# Mutating an antibody Fv against an Ltp family lipoprotein

The target was an Ltp family lipoprotein from the Terrabacteria group: MANLPTEYKSALNKAYAYSEKMAMSKMGLYNQLTSEYGEKFSPEAAQYAIDNVKADWNSNTLIKARKYQDSMSMSPEAIRDQLTSEYGEKFTQEEADYAIQNLN

The starting Fv, numbered sequentially along each chain: VH: EVQLVESGGGLVKPGGSLKLSCAASGFTFRSAYMSWVRQSPEKRLEWVAEVKGGLGRTYYPDTLTGRFTISRDNAKNTLYLEMTSLRSEDTAMYYCASEKAGVTYWGQGTLVTVSA VL: DIVMTQSPSSLAVSVGEKVTMSCRSSQSLLDEYGGADLLAWFQQKPGQSPKMLIYWGDERKSGVPDRFTGSGSGTDFTLTISSVQAEDLAVYYCKQDLSGPTFGGGTKLEIK

Modelled complex:
Amino acid sequence: MANLPTEYKSALNKAYAYSEKMAMSKMGLYNQLTSEYGEKFSPEAAQYAIDNVKADWNSNTLIKARKYQDSMSMSPEAIRDQLTSEYGEKFTQEEADYAIQNLN
Amino acid sequence: EVQLVESGGGLVKPGGSLKLSCAASGFTFRSAYMSWVRQSPEKRLEWVAEVKGGLGRTYYPDTLTGRFTISRDNAKNTLYLEMTSLRSEDTAMYYCASEKAGVTYWGQGTLVTVSA
Amino acid sequence: DIVMTQSPSSLAVSVGEKVTMSCRSSQSLLDEYGGADLLAWFQQKPGQSPKMLIYWGDERKSGVPDRFTGSGSGTDFTLTISSVQAEDLAVYYCKQDLSGPTFGGGTKLEIK
Repeated sequence: MANLPTEYKSALNKAYAYSEKMAMSKMGLYNQLTSEYGEKFSPEAAQYAIDNVKADWNSNTLIKARKYQDSMSMSPEAIRDQLTSEYGEKFTQEEADYAIQNLN
Repeated sequence: EVQLVESGGGLVKPGGSLKLSCAASGFTFRSAYMSWVRQSPEKRLEWVAEVKGGLGRTYYPDTLTGRFTISRDNAKNTLYLEMTSLRSEDTAMYYCASEKAGVTYWGQGTLVTVSA
Repeated sequence: DIVMTQSPSSLAVSVGEKVTMSCRSSQSLLDEYGGADLLAWFQQKPGQSPKMLIYWGDERKSGVPDRFTGSGSGTDFTLTISSVQAEDLAVYYCKQDLSGPTFGGGTKLEIK
């Protein structure tokens, strides 16, 4: 095991927490880890964390899509917009396509 | 630095109206869920309105029956609460709060006193 | 509405002592779409607004001292302060965020 700085290990631990508990996108997670609002990790620690977290981004996208559908009664196209928006969830277009295709 | 600064509180008679404002800075306002929470003189905390980030849907507790209206101006990074038909039990410190991914920040509050 | 019950309503301890306080909800706070219990703890010092300590039941907010620990799941949650400091004088509130947020009545911590 490499001799990682403590900050990198902490950032990775938080990445797992956010990914697993909030079904976050990769870029949403990066933003949460680095921002003053969130965790305030260095860009380097946050980049390490998102590169190493073992997350199923497609699954996270689908979980978010289902929440928007069930909790906010949003149409599939409104959900797609929210999933990919820079001010929304920040999922990739491919991830949003996956989620929309697998909605009921 | 995340900052939330409330204003617009004051003394008002029963039946009156007030509009509270909350100026936000230090974060991407448009992405955050915003809410108003009040604290009674007895220190009880009560959520009174929420507006979601992104599409901006609003939610209210059933008990407030349409007297309060939350809105946000994303261009001005400002949250509002319009209060009408005010009653003595609405006397409280009104806090602006923000939330993103579970993480919450509060302003310092603005006092509303409803008294004859 | 989900009813949040905190106990004790108040307590007094000496610096260095361990403190445990309880928050119980009338229904499970586990979010069915994720794996988190949507329970937060806030500290309100005299004359100040509330500040977040813990979210998701057990996750410490950035900058919160290690002596604050959240635990529990479902309907029963605990905030523990492992070694109380003078600056911990406050009222502590829990809040659920699963369905129309509601708060507990608070636990007032005094320092002897």

All structures and binding changes described here were predicted by computation, and none was checked by measurement.

## Trial 1: VH G to N at position 53 and V to I at position 103

Predicted affinity was higher, making this variant the incumbent. In CDR-H3, VH I103 kept valine's backbone hydrogen bond and side-chain contact with target Y37, while its extra carbon reached target G38. VH N53, in CDR-H2, only grazed target Q82 and Y87, and the unchanged VH R57 gained a hydrogen bond to the target M72 backbone. A snugger fit beside the Y37 loop may have helped, though neither mutation was tested alone.

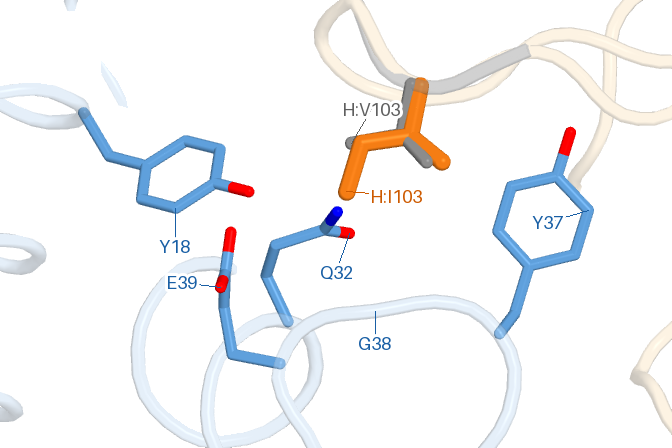
VH V to I at position 103 near target Y37 and G38, with the old side chain gray, the new one orange and target residues blue. Dashes in these pictures mark polar contacts in a single prediction; the text follows the consensus of the predictions, so the two can differ.

## Trial 2: VH R to K at position 30 and I to T at position 103; VL D to E at position 31 and E to M at position 59

This set had much lower predicted affinity, and no reliable bound structure emerged. In the incumbent, VL E59 in CDR-L2 formed a salt bridge with target K14, which uncharged methionine cannot do. Threonine also offered less hydrophobic surface than VH I103 had against target Y37. The other two mutations preserved charge, at residues that had met target Y87 and K67.

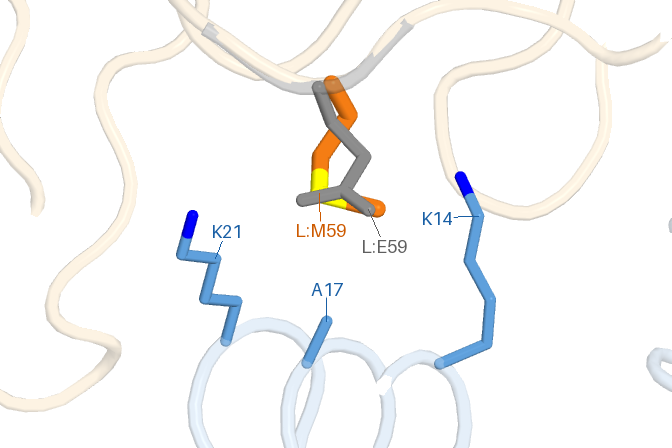
VL E to M at position 59, overlaid on the earlier pose near target K14, A17 and K21.

## Trial 3: VH R to Q at position 57 and S to W at position 98; VL Y to D at position 33 and G to Y at position 34

Predicted affinity fell far below the incumbent's, leaving the binding geometry uncertain. VL Y33, in CDR-L1, had lain along target R66, K67 and D70 and hydrogen-bonded to D70, so aspartate there would put like charges together. Tryptophan may also have been too bulky to replace VH S98, which hydrogen-bonded to target Y37.

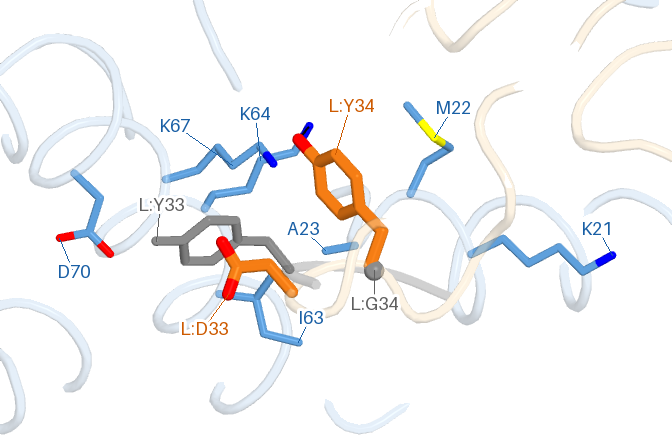
VL Y to D at position 33 and G to Y at position 34, near target K21, K67 and D70.

## Trial 4: VH R to Y at position 57 and K to G at position 100; VL G to N at positions 34 and 35

The result was lower predicted affinity. VH G100 hydrogen-bonded through its backbone to target Q32, where lysine had engaged Y37, and VH S98 lost a hydrogen bond to Y37. VH Y57 contacted target M74 in place of M72. VL N34 gained contact with target K21 and M22, while VL N35 remained peripheral. The looser hold on Y37 plausibly outweighed the gains.

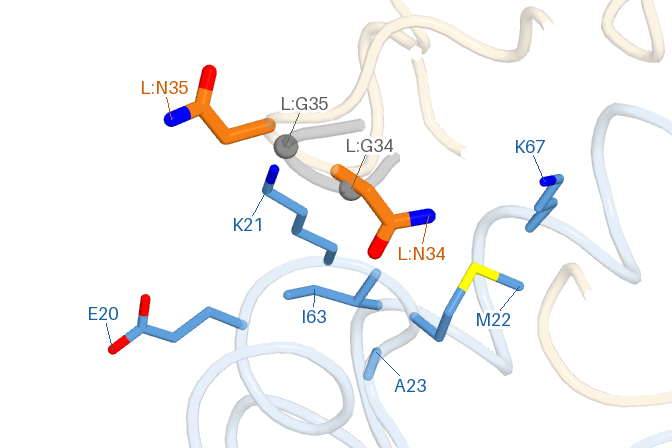
VL G to N at positions 34 and 35, near target E20, K21 and M22.

## Trial 5: VH F to V at position 27; VL G to R at position 35

This pair gave much lower predicted affinity and could not be placed confidently on the target. VH F27, in CDR-H1, had rested against target Y37, which the shorter valine might not reach. VL G35 had skimmed target E20 and K21, so arginine brought bulk and positive charge near a lysine. Either could have been responsible.

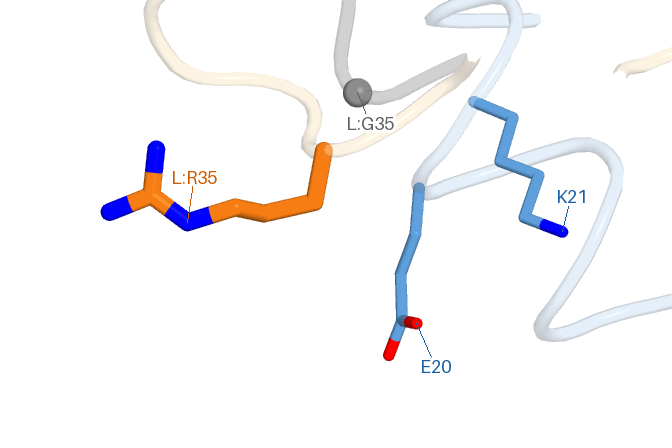
VL G to R at position 35, overlaid on the earlier pose beside target E20 and K21.

## Trial 6: VH Y to H at position 33 and Y to L at position 59; VL D to E at position 31 and Y to A at position 33

Predicted affinity was lower. VL A33 merely brushed target I63, giving up tyrosine's contacts with R66, K67 and D70, including the hydrogen bond. That looked like the main cost, since VL E31 preserved the salt bridge to target K67 and the two VH mutations removed only faint contacts with target M72.

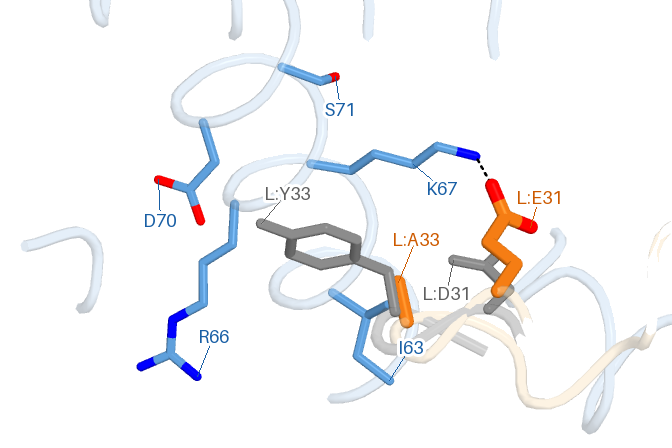
VL Y to A at position 33 and D to E at position 31, near target R66, K67 and D70.

## Trial 7: VH F to D at position 27, S to Y at position 98 and Y to W at position 105; VL G to R at position 34

A steep drop in predicted affinity followed, with no dependable model of the complex. All three original VH residues had touched target Y37. Replacing one ring with a charge while enlarging two other side chains probably disrupted the pocket around that tyrosine. The new VL arginine also stood where glycine had approached target K21.

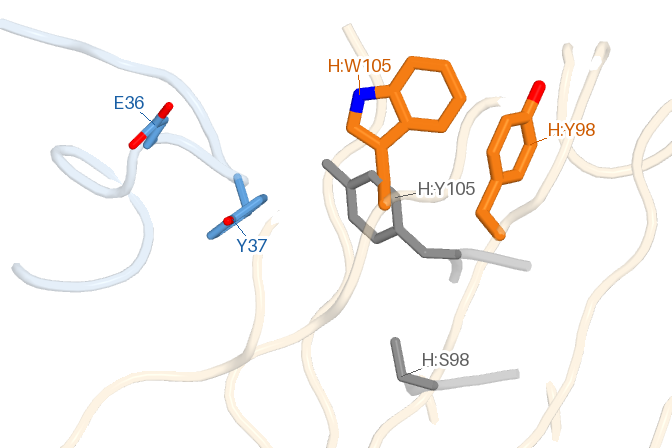
VH Y to W at position 105 and S to Y at position 98, near target E36 and Y37.

## Trial 8: VH S to I at position 31 and E to Q at position 99; VL A to W at position 36

Predicted affinity was far lower, and the bound arrangement was unresolved. VL A36 had sat against target K21, and VH S31 lay at the edge of target E86 and Y87, so larger side chains may have crowded either site. VH E99 had bonded to target Y37 through its backbone, which glutamine could in principle still do.

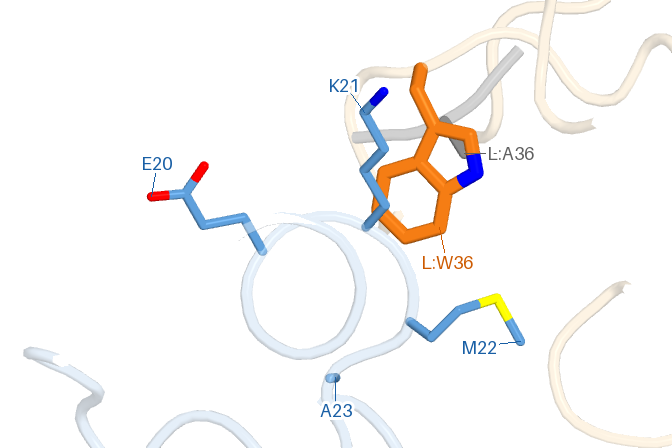
VL A to W at position 36, overlaid on the earlier pose near target K21 and M22.

## Trial 9: VH R to I at position 30 and R to L at position 57; VL G to Y at position 35 and W to E at position 56

The variant had much lower predicted affinity and no trustworthy pose. VL W56, in CDR-L2, had covered target A17, Y18, K21 and M22, a broad helical patch that glutamate would cover poorly. That made it a likely culprit, although the VH arginines that met target Y87 and M72 were also gone.

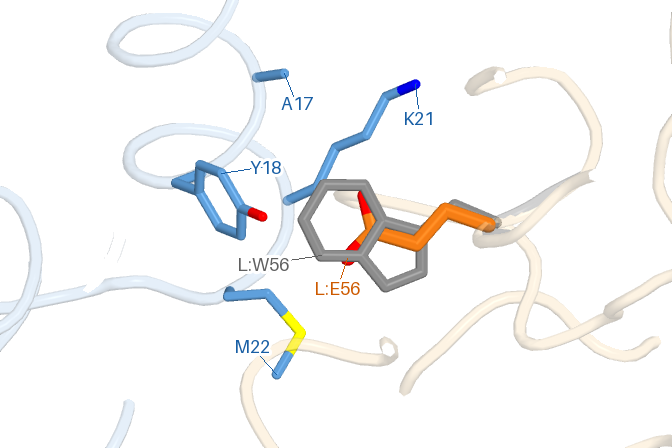
VL W to E at position 56, overlaid on the earlier pose near target A17, Y18, K21 and M22.

## Trial 10: VH F to L at position 27 and S to Y at position 31

These two CDR-H1 mutations left predicted affinity much lower, without a convincing complex. Leucine remained hydrophobic but lacked the flat ring that VH F27 had set against target Y37. Tyrosine may have been too large for serine's place beside target E86 and Y87. Their effects could not be separated.

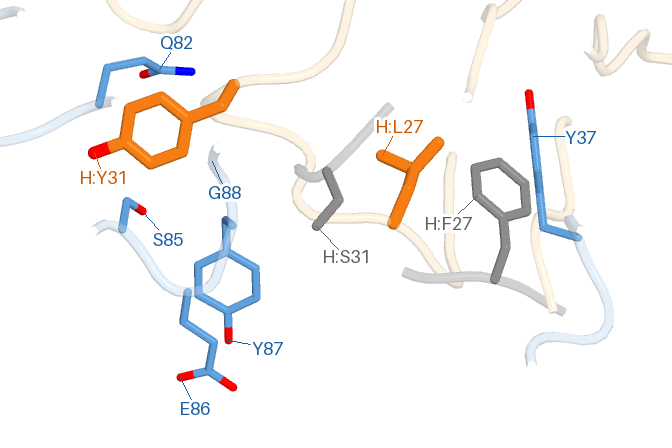
VH S to Y at position 31 and F to L at position 27, overlaid on the earlier pose near target Y37 and Y87.

## Trial 11: VH S to L at position 31 and Y to I at position 105; VL Y to F at position 55

Predicted affinity came out lower. VL F55, a framework residue, touched target Y18 but lacked the hydroxyl that had hydrogen-bonded to K14, Y18 and E39. VH I105 likewise kept contact with target Y37 but lost the bond to its backbone. VH L31 leaned on target Y87, while VH T28 left Y87 and VH R57 left M72. Hydrophobic contact apparently could not compensate for the missing hydrogen bonds.

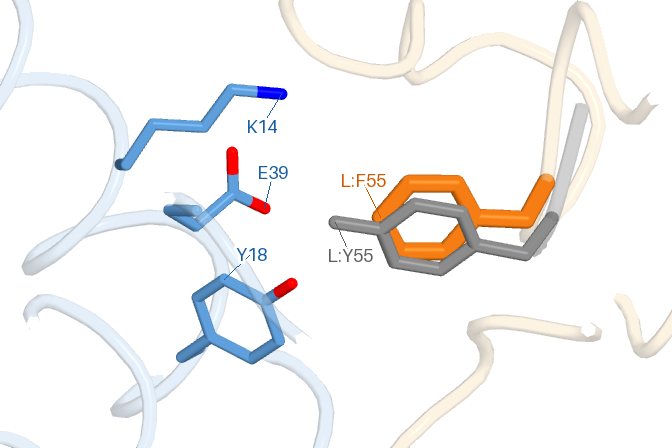
VL Y to F at position 55, near target K14, Y18 and E39.

## Trial 12: VH A to H at position 32 and G to H at position 54; VL G to T at position 34

Predicted affinity was higher, and all three mutations passed into the new incumbent. Neither VH position had made a steady contact before. Now VH H32 lay against target Y37, and VH H54 reached target M74 and Q82, hydrogen-bonding to the latter. VL T34 turned a glancing contact with target K21 into a closer one with a hydrogen bond to its backbone. Filling unused space with side chains that can both pack and bond probably explained the gain.

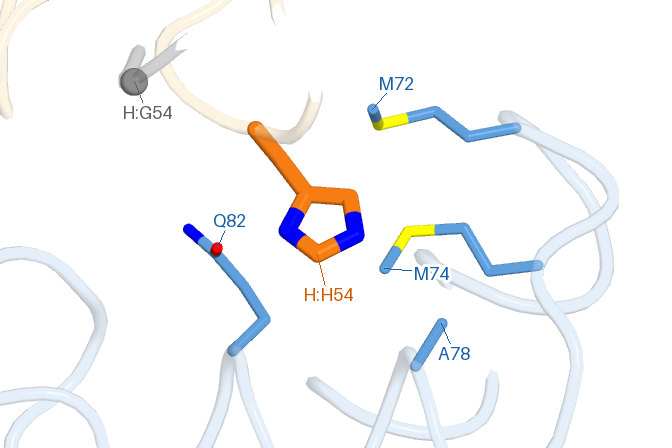
VH G to H at position 54 near target M74 and Q82, with the old binder overlaid on the new pose.

## Trial 13: VH R to G at position 57 and E to T at position 99; VL G to S at position 35 and P to Q at position 101

This combination also had higher predicted affinity and became the incumbent, though the mutated residues' contacts did not explain why. VH G57 gave up target M72, VH T99 kept the backbone bond to target Y37, and neither VL residue made steady contact. Elsewhere, VH H54 switched its hydrogen bond from target Q82 to D81, VH N53 gained a backbone bond to Q82, and VL Y55 lost its bond to target K14. CDR-H2 may have settled more favorably.

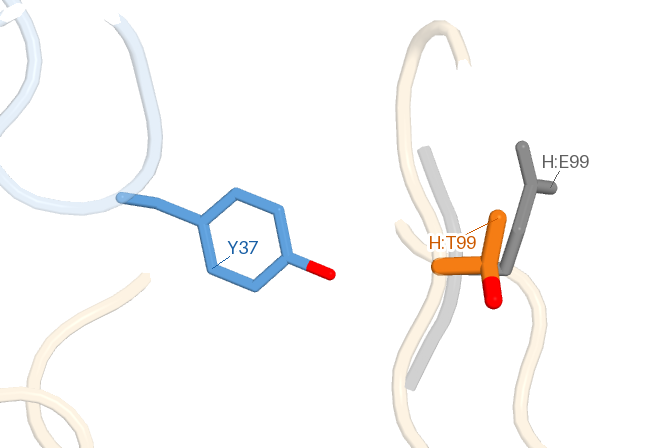
VH E to T at position 99, beside target Y37.

## Trial 14: VH Y to F at position 59 and Y to L at position 105; VL Y to D at position 55 and S to V at position 62

Against the new incumbent, predicted affinity was lower. VH L105 hardly reached target Y37, and VH S98 and T99 lost their backbone bonds to it. VL D55 abandoned target Y18 and E39, although VL K61 stepped in to bond with both. That rescue, plus closer contacts from VH F59 to target M72 and VL V62 to E39, seemingly did not offset the weakened Y37 pocket.

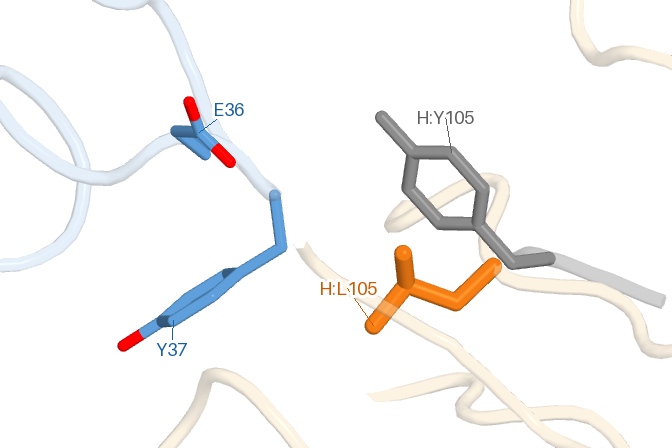
VH Y to L at position 105, near target E36 and Y37.

## Trial 15: VH K to G at position 100; VL T to D at position 34

Predicted affinity was essentially unchanged, so the incumbent stayed. VH G100 lost lysine's side-chain contact with target Y37 but this time kept the backbone bond, and VH S98 gained a hydrogen bond to Y37. VL D34 traded target K21 for contact with M22 and salt bridges to K64 and K67. Gains and losses may have cancelled.

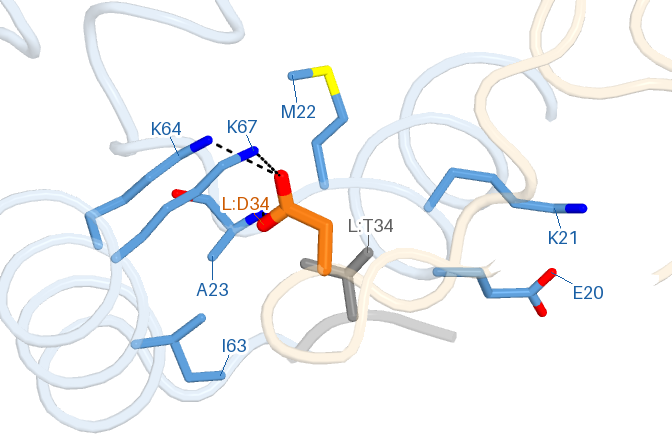
VL T to D at position 34, near target K21, M22, K64 and K67.

## Trial 16: VH R to Y at position 30 and G to L at position 102; VL Y to V at position 33 and Y to N at position 55

Predicted affinity was much lower, and no credible pose was found. The VL mutations removed two hydrogen-bonding tyrosines, one facing target D70 and the other Y18 and E39. VH R30 had contacted target Y87, and leucine added bulk to CDR-H3 near target M22, so several causes were possible.

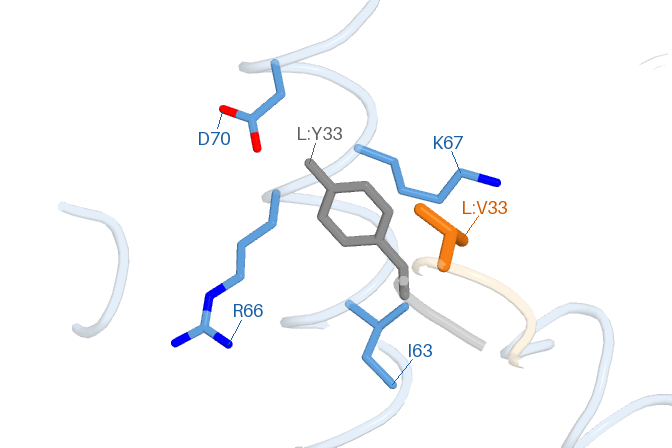
VL Y to V at position 33, overlaid on the earlier pose near target R66, K67 and D70.

## Trial 17: VH Y to D at position 33, K to G at position 52 and G to S at position 102; VL L to V at position 30

Predicted affinity was higher, and this variant replaced the incumbent. VH D33 and G52 gave up contacts with target M72, VH S102 stayed just within reach of target M22, and VL V30 made no steady contact. The gains appeared elsewhere: VH S31 bonded to the target Y87 backbone, and VH H54 bonded to S85 and met Y87, while VH N53 lost two hydrogen bonds and H54 some contact with D81. Smaller side chains may have let the loops shift, but that remained an inference.

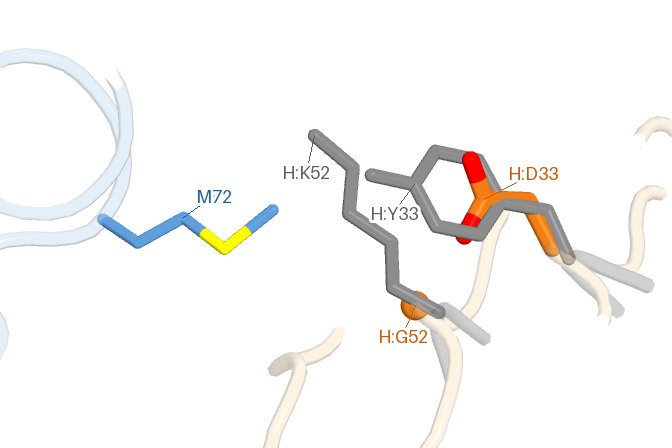
VH K to G at position 52 and Y to D at position 33, near target M72.

## What this target wants from a binder

The best design combined the mutations from trials 1, 12, 13 and 17, and had a confidently modelled interface and much higher predicted affinity than the start: VH: EVQLVESGGGLVKPGGSLKLSCAASGFTFRSHDMSWVRQSPEKRLEWVAEVGNHLGGTYYPDTLTGRFTISRDNAKNTLYLEMTSLRSEDTAMYYCASTKASITYWGQGTLVTVSA VL: DIVMTQSPSSLAVSVGEKVTMSCRSSQSLVDEYTSADLLAWFQQKPGQSPKMLIYWGDERKSGVPDRFTGSGSGTDFTLTISSVQAEDLAVYYCKQDLSGQTFGGGTKLEIK

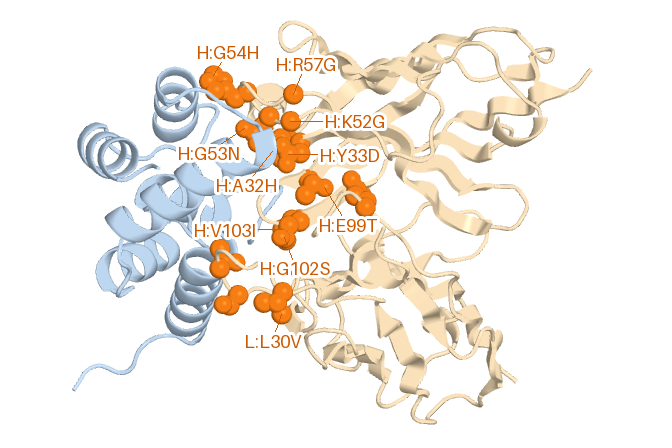
The final complex, with the target pale blue, the binder pale orange and side chains that differ from the start as orange spheres.

Because mutations always came in groups, preferences at single positions were inferred. Above all, the predictions favored enclosing target Y37, with rings at VH F27, H32 and Y105, a small serine at VH 98, isoleucine at VH 103 and backbone hydrogen bonds from CDR-H3. Around target D81, Q82, S85 and Y87, they favored polar partners in VH S31, N53 and H54, with VH R30 retained.

On the light chain, the predictions favored broad aromatic cover from VL W56 over target A17, Y18, K21 and M22, and hydrogen-bonding tyrosines at VL 55 for target Y18 and E39 and at VL 33 for target D70. Acidic VL 31 and 59 matched target K67 and K14, while threonine or aspartate suited VL 34.

Contacts with target M72 appeared dispensable. The changes to avoid, judging by predicted affinity, were removing those aromatic rings or tyrosine hydroxyls, and putting bulky side chains at VH 31 and 98 or VL 35 and 36.